Researcher: The target is an SDR family NAD(P)-dependent oxidoreductase from Cellvibrionales: MLDNSGNAIVLGAGGAIGQAIVKNLLEDQRIAQVVAVSRSSAKIQHPRLNWIQTQYDETSMAGVTESLSDLSGSFVKVSICHGILHDDHMFPEKRMEDMSVEMLQAIFHANTVVPSLWLKLLRKILTGPNPCKVACFSARVGSTGDNRLGGWYSYRASKAALNSLMKTFSIEYARRAKNVKLIAFHPGTVNSAMSKPFHATVPEGKLFEPDFVAECLSEVMDKMHVDGQLSYVDYAGKPIPW

The starting minibinder has 76 residues: HRMTEQELDDLFFKIWDRMKARLKATGKNTLADMFQTFYDIMQEEAKKLSPEQRKQFEKFVYEMMLPLLEAAYDGD

Structure prediction before any mutation:
């Protein structure tokens, strides 16, 4: 039954979580086409998949959204999976002296600016008659109310700023794209090779595979209702305090 | 005896500082290098603790490192 079918977009598709989300969507019979956007060349080949390689400057990103104009109003799920802690030449900040202009700017660009530019650029092609769920990967550390231990200056700030921008976007989307539900999504702790030495310290049942996170996201999106508000939730759909 | 919050914090930052020095000395600079180096130094320091203190400290380290662990996925 394709009359309730729609299309999906995965932005930041080149990483392990992004690829898992693409695969999850391709397995969903309700999804007609998946558009995957990445700085990387295609990681997955599939007849229902359109993989777009791009840089994340605003001109290139605008080109991507313009290329999707013929699909305007057809998108039912959008996942924005961008995020980094640092690049290869900067260390995470545990002391205030570790904070640098270079680190702060780089982390804000990746974690705040790029996702926000997508939200700005996507509105025109997401507006339509059918519900559209937009999840942007945020983090529990974006919650100022939950910050007990400090540290990680650029990362915490970048996610808090993203949450603030998403809230502001949600107010305008409620007027200009009434079919869109915005979700700030915290994926939990995901298994990666880089953090392997610490995996034994993660409490049992709290280290997630990318496929599990993709399933959690799918369930969260399916259960959410378009209500003109931003939901800030974890992988289980539980609210996170601001 | 149980460690105080200040003793736990001091030990964590001792390990953090040693990790940074070791990374600088070896020229290593990836996030994976940081995780491995911190863990190695943490294991060295944990040998100096009683079993109860080690359990307490390891829980504290997990809580302090949780934001980094949550951010340590292959992003794009």
């Amino acid at each position: 039954m394709l009359d309730n079918s729609g299309n999906a977009i995965v932005l930041g598709a080149g990483g392990a979580i992004g690829q898992a989300i693409v695969k999850n969507l391709l397995e969903d019979q309700r999804i007609a086409q998946v558009v995957a956007v990445s700085r990387s060349s295609a990681k997955i080949q599939h007849p229902r998949l359109n993989w777009i390689q791009t840089q994340y400057d605003e001109t290139s990103m605008a080109g991507v959204t313009e290329s999707l104009s013929d699909l305007s109003g057809s998108f039912v799920k959008v996942s924005i999976c961008h995020g980094i802690l640092h690049d290869d030449h900067m260390f995470p900040e545990k002391r205030m002296e570790d904070m640098s202009v270079e680190m702060l700017q780089a982390i804000f660009h990746a974690n705040t600016v790029v996702p926000s530019l997508w939200l700005k650029l996507l509105r025109k092609i997401l507006t339509g008659p059918n519900p559209c769920k937009v999840a942007c990967f945020s983090a529990r550390v974006g919650s100022t109310g939950d910050n007990r231990l400090g540290g990680w200056y650029s990362y915490r700030a970048s996610k808090a700023a993203l949450n603030s921008l998403m809230k502001t976007f949600s107010i305008e989307y409620a007027r200009r794209a009434k079919n869109v539900k915005l979700i700030a999504f915290h994926p939990g702790t995901v298994n990666s090779a880089m953090s392997k030495p610490f995996h034994a310290t993660v409490p049992e049942g709290k280290l997630f595979e990318p496929d599990f996170v993709a399933e959690c996201l799918s369930e969260v999106m399916d259960k959410m209702h378009v209500d003109g508000q931003l939901s800030y939730v974890d992988y289980a759909g539980k609210p996170i305090p601001w | 005896h149980r460690m105080t919050e200040q003793e736990l914090d001091d030990l964590f930052f001792k390990i953090w500082d040693r990790m940074k020095a070791r990374l600088k000395a070896t020229g290593k600079n990836t996030l994976a290098d940081m995780f491995q180096t911190f863990y190695d130094i943490m294991q060295e320091e944990a040998k100096k603790l009683s079993p109860e203190q080690r359990k307490q400290f390891e829980k504290f380290v997990y809580e302090m490192m949780l934001p980094l662990l949550e951010a340590a996925y292959d992003g794009d």

Where does it sit?

Modeller: Its three helices meet a site of mostly loops and helices, including the target's hydrophobic Trp152, Met194 and Phe198 and charged Lys94, Arg95 and Asp98. The structures are computed, so every binding effect is a prediction, not a measurement.

Researcher: What does L68F do to affinity?

Modeller: Nothing discernible is predicted, so the parent sequence, our best so far, stays. In helix 3, phenylalanine lies against the target's Pro92 and Trp152 as leucine does, finding no new partner.

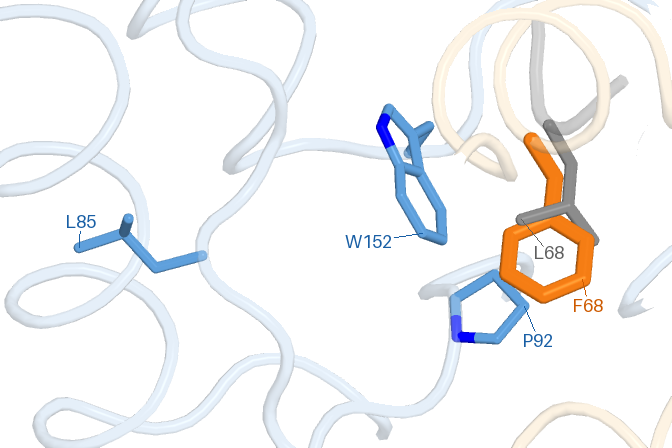
L68F beside target Leu85, Pro92 and Trp152, with the old side chain gray, the new orange and target residues blue. These views use one predicted model apiece and draw its polar contacts as dashes; only those that persist from model to model count as bonds in the text.

Researcher: Is A32F/D74E a stronger or weaker binder?

Modeller: Stronger in the prediction, and it becomes the parent sequence. In helix 2, Phe32 keeps alanine's contact with target Met194 and reaches Pro197. In helix 3, Glu74 rests against target Gly15 and Ala16, giving up a backbone hydrogen bond to Ala16. Covering more nonpolar surface may help, but neither replacement is tested alone.

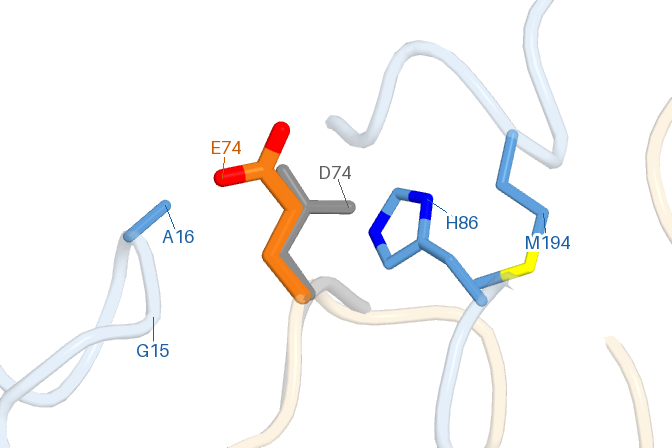
D74E with target Gly15, Ala16, His86 and Met194.

Researcher: Would L68W hold the target more firmly?

Modeller: No, less firmly, as modelled, so leucine stays. Tryptophan still meets target Pro92 and Trp152, but binder Trp16 loses Trp152 and binder Met64 loses target Lys94. The bulkier ring may displace its neighbours.

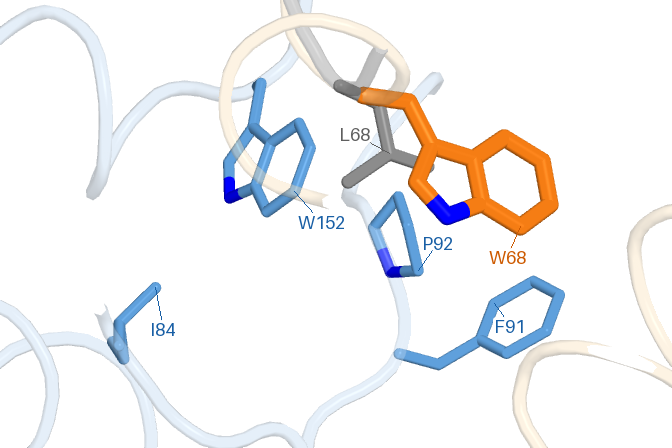
L68W with target Phe91, Pro92 and Trp152.

Researcher: I can only afford variants that improve binding. Does Y39F/E74N qualify?

Modeller: It doesn't; predicted binding goes down. Without its hydroxyl, residue 39 in helix 2 exchanges target Pro197 for Ala200. The shorter, neutral Asn74 leaves target Gly15 and Ala16 for Gly83. Either change could be responsible, and both are dropped.

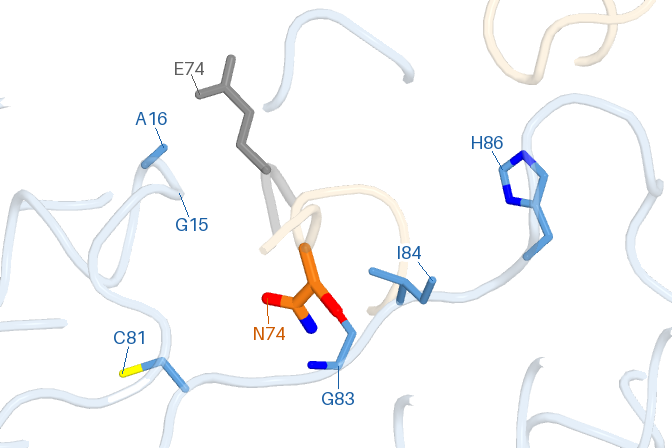
E74N with target Gly15, Ala16 and Gly83.

Researcher: Does L66F hold on more tightly?

Modeller: Seemingly not; its modelled grip loosens, so it is discarded. In helix 3, leucine only grazes target Thr189, whereas phenylalanine reaches Val141 and His186. However, binder Tyr73 loses its packing and hydrogen bond with target His82, which may outweigh that gain.

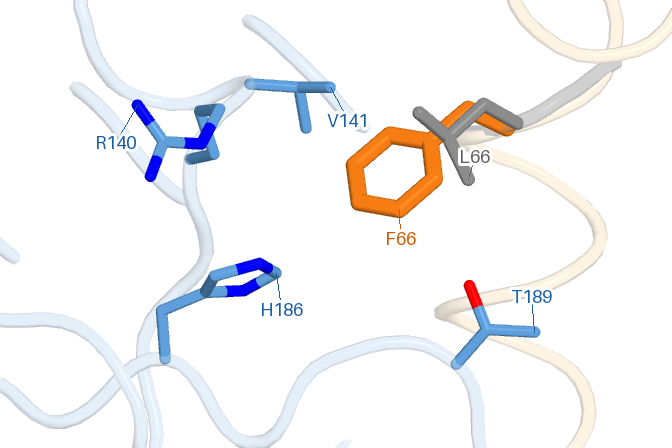
L66F with target Val141, His186 and Thr189.

Researcher: How does M64F/M65F affect affinity?

Modeller: Predicted affinity falls sharply, so both helix 3 methionines stay. Residue 64 shifts its packing from target Leu149 to Trp152, while residue 65 keeps Trp152 and Phe198. Binder Trp16 loses target Trp152 and its hydrogen bond to Asp98. Rigid rings may fit here less well than flexible chains, though this step cannot separate the two.

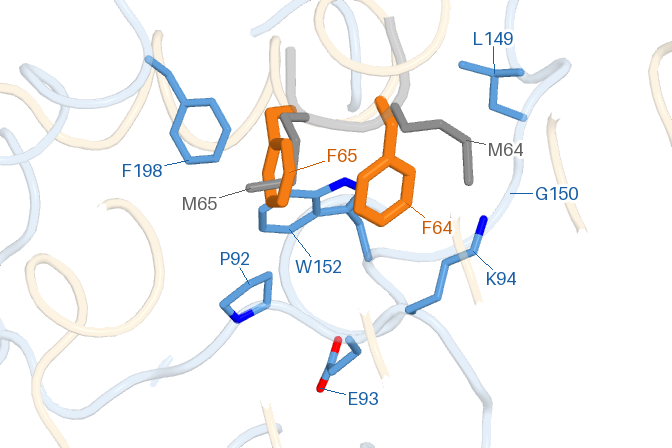
M64F/M65F with target Lys94, Leu149, Trp152 and Phe198.

Researcher: Is L23M stronger or weaker than the parent sequence?

Modeller: Neither; it is predicted to be about on par and isn't kept. Both side chains touch target Phe91 from helix 1, apparently offering similar hydrophobic cover.

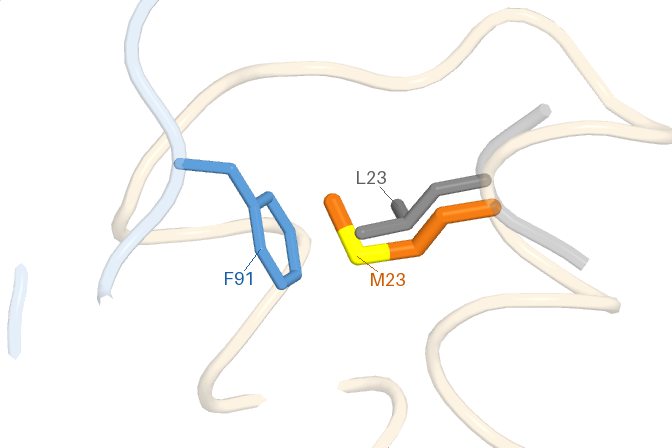
L23M with target Phe91.

Researcher: Would A71G give a firmer hold?

Modeller: Yes, a firmer hold is predicted, and it joins the parent sequence. Alanine in helix 3 touches target Ile84, while glycine only brushes Leu85 and Tyr155. Elsewhere, binder Leu31 gains target Leu85 and His86, and binder Met34 regains target Phe91, although helix 1 loses some contacts. Removing the methyl may let helix 2 settle closer.

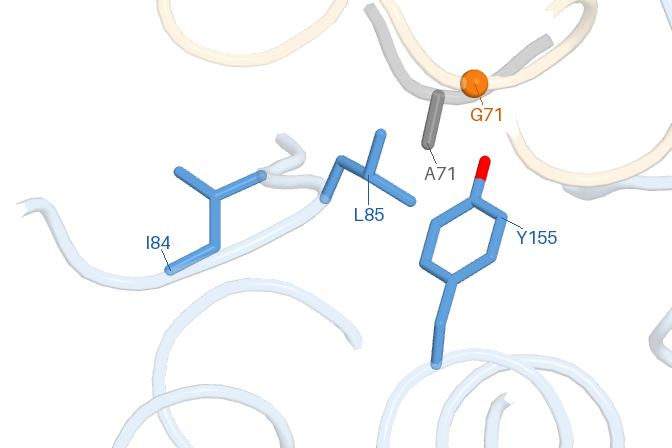
A71G with target Ile84, Leu85 and Tyr155.

Researcher: Does L68Y earn a place in my budget?

Modeller: It doesn't; computed binding drops steeply. Tyrosine keeps target Trp152 but leaves Leu85 and Pro92 for Met194 and Ser195, and binder Trp16 again loses Trp152. Since phenylalanine is tolerated in an earlier parent, the hydroxyl's added length and polarity may be the trouble.

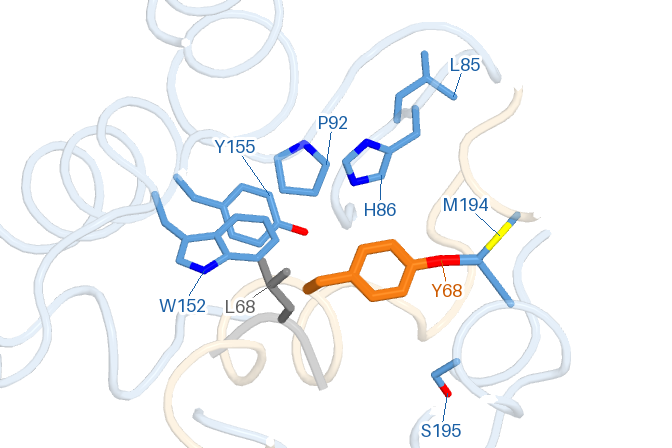
L68Y with target Leu85, Pro92, Trp152, Met194 and Ser195.

Researcher: Does F38M/Y73E grip more tightly?

Modeller: Seemingly not; its predicted grip stays similar, and the parent sequence stands. Met38 in helix 2 retains target Phe198. Glu73 in helix 3 gives up target Phe137 and Pro187 but hydrogen bonds to Ser192 and the Ala16 backbone, perhaps an even trade.

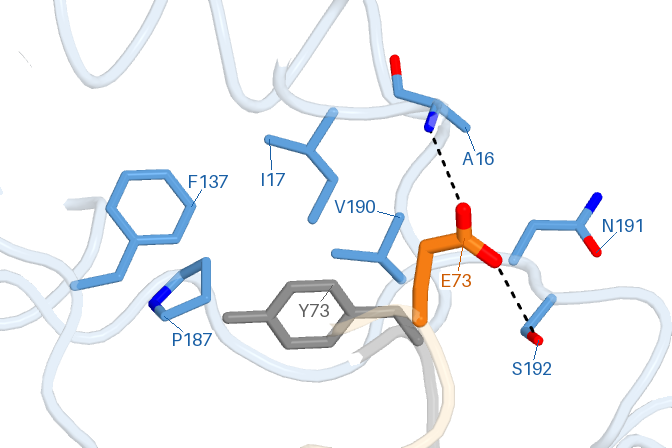
Y73E with target Ala16, Phe137, Pro187 and Ser192.

Researcher: What is the effect of M65F/L69I?

Modeller: Computed affinity decreases, so neither is kept. Both helix 3 positions retain their partners, but binder Phe38 loses target Phe198. The new shapes may disturb the packing around that ring.

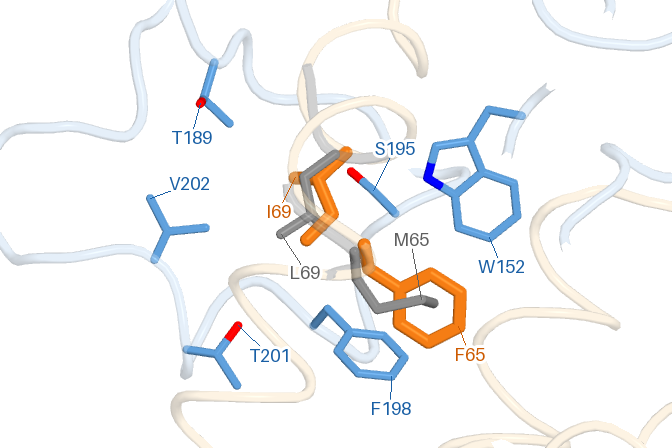
M65F/L69I with target Trp152 and Phe198.

Researcher: Is F13N stronger or weaker?

Modeller: Stronger, by prediction, and it enters the parent sequence. Phenylalanine in helix 1 lies against target Lys94 and Arg95; asparagine keeps the Arg95 contact and hydrogen bonds to Lys94. Binder Asp9 gains a salt bridge to that lysine, and binder Phe12 and Met64 gain packing against target Trp152. A small polar group probably suits this charged patch better.

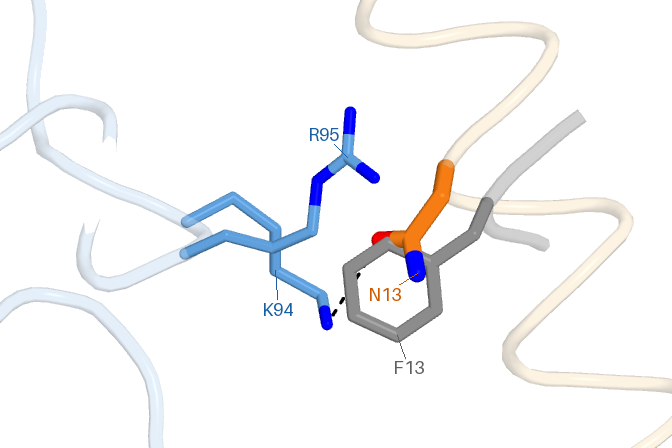
F13N with target Lys94 and Arg95.

Researcher: Would the binder hold more firmly with L31I?

Modeller: No, about as firmly as before in the model, so leucine remains. Isoleucine in helix 2 preserves the packing against target Leu85, His86 and Met194, though the backbone hydrogen bond to His86 goes.

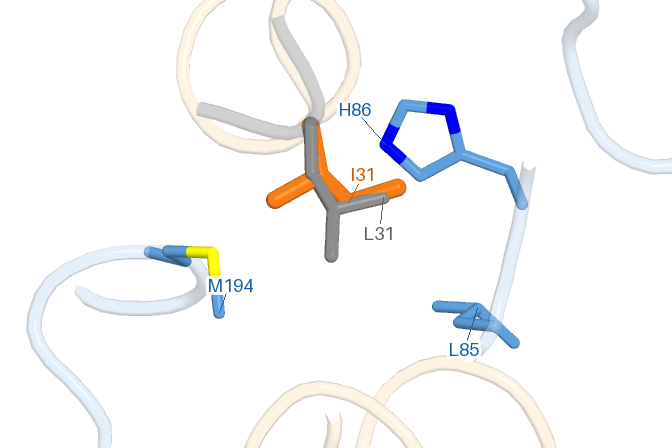
L31I with target Leu85, His86 and Met194.

Researcher: Does Q36N qualify as an improvement?

Modeller: It doesn't; predicted binding is flat, so glutamine stays. The shorter amide in helix 2 still reaches target Pro197, suggesting the extra length matters little.

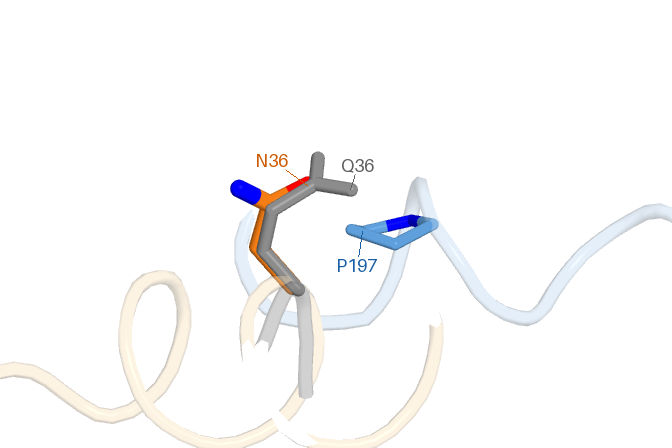
Q36N with target Pro197.

Researcher: Does E70D tighten the grip?

Modeller: Seemingly not; the computed grip is similar, and glutamate stays. In helix 3, the shorter acid trades a hydrogen bond to target His186 for bonds to Thr189, which may compensate.

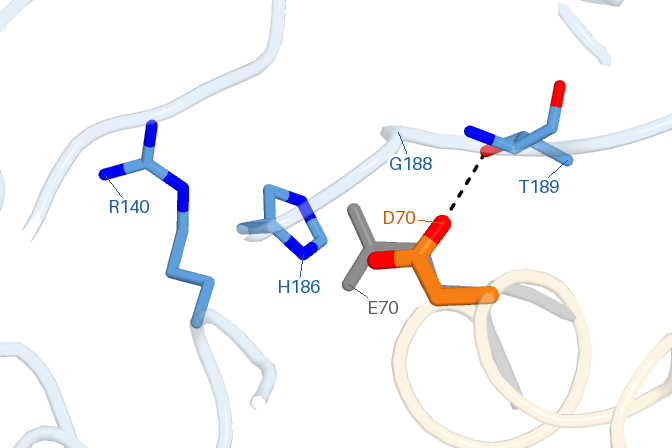
E70D with target His186 and Thr189.

Researcher: How does P67R affect affinity?

Modeller: No clear change is predicted, so it isn't adopted. Arginine in helix 3 keeps target Val141, loses Trp152 and forms a salt bridge with Asp146. It also approaches the target's positive Arg140, which may cancel the benefit.

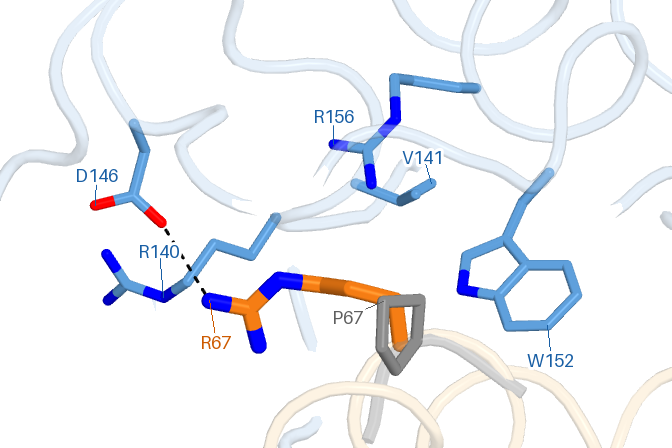
P67R with target Arg140, Val141, Asp146 and Trp152.

Researcher: Which design is best overall?

Modeller: The one carrying F13N/A32F/A71G/D74E, predicted to bind far better than the start, with a confidently modelled interface: HRMTEQELDDLFNKIWDRMKARLKATGKNTLFDMFQTFYDIMQEEAKKLSPEQRKQFEKFVYEMMLPLLEGAYEGD

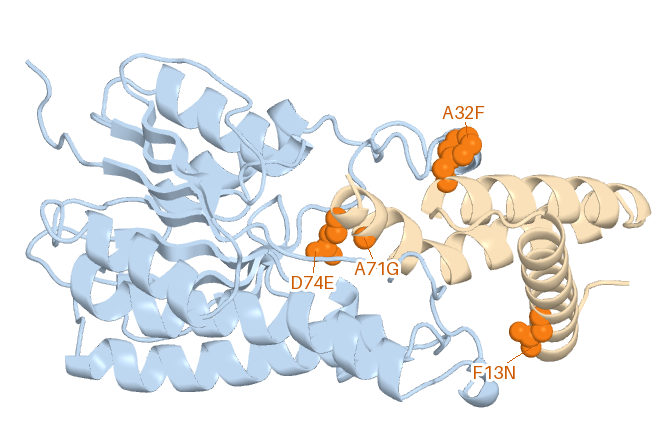
The final complex, with the target pale blue, the binder pale orange and side chains that differ from the start as orange spheres.

Researcher: What does this target want from a binder?

Modeller: The predictions favor a hydrophobic centre, with binder Trp16, Met64, Met65 and Leu68 around target Trp152, and binder Phe35, Phe38, Tyr39 and Leu69 around target Phe198. They favor glycine at binder position 71 and polar partners for the charged patch: binder Asp9 and Asn13 for target Lys94, Asp17 for target Arg95, and Lys20 for target Asp98. Binder Phe32 and Glu74 are supported only as a pair; in the final model the ring covers target Met194 and Pro197, while the acid bonds to Tyr155 and Lys159.

The predictions disfavor extra rings along binder helix 3: tryptophan or tyrosine at 68, phenylalanine at 66, and the paired replacements containing Phe65. Each costs contacts elsewhere, so a larger side chain should be judged by what its neighbours lose as well as by what it touches.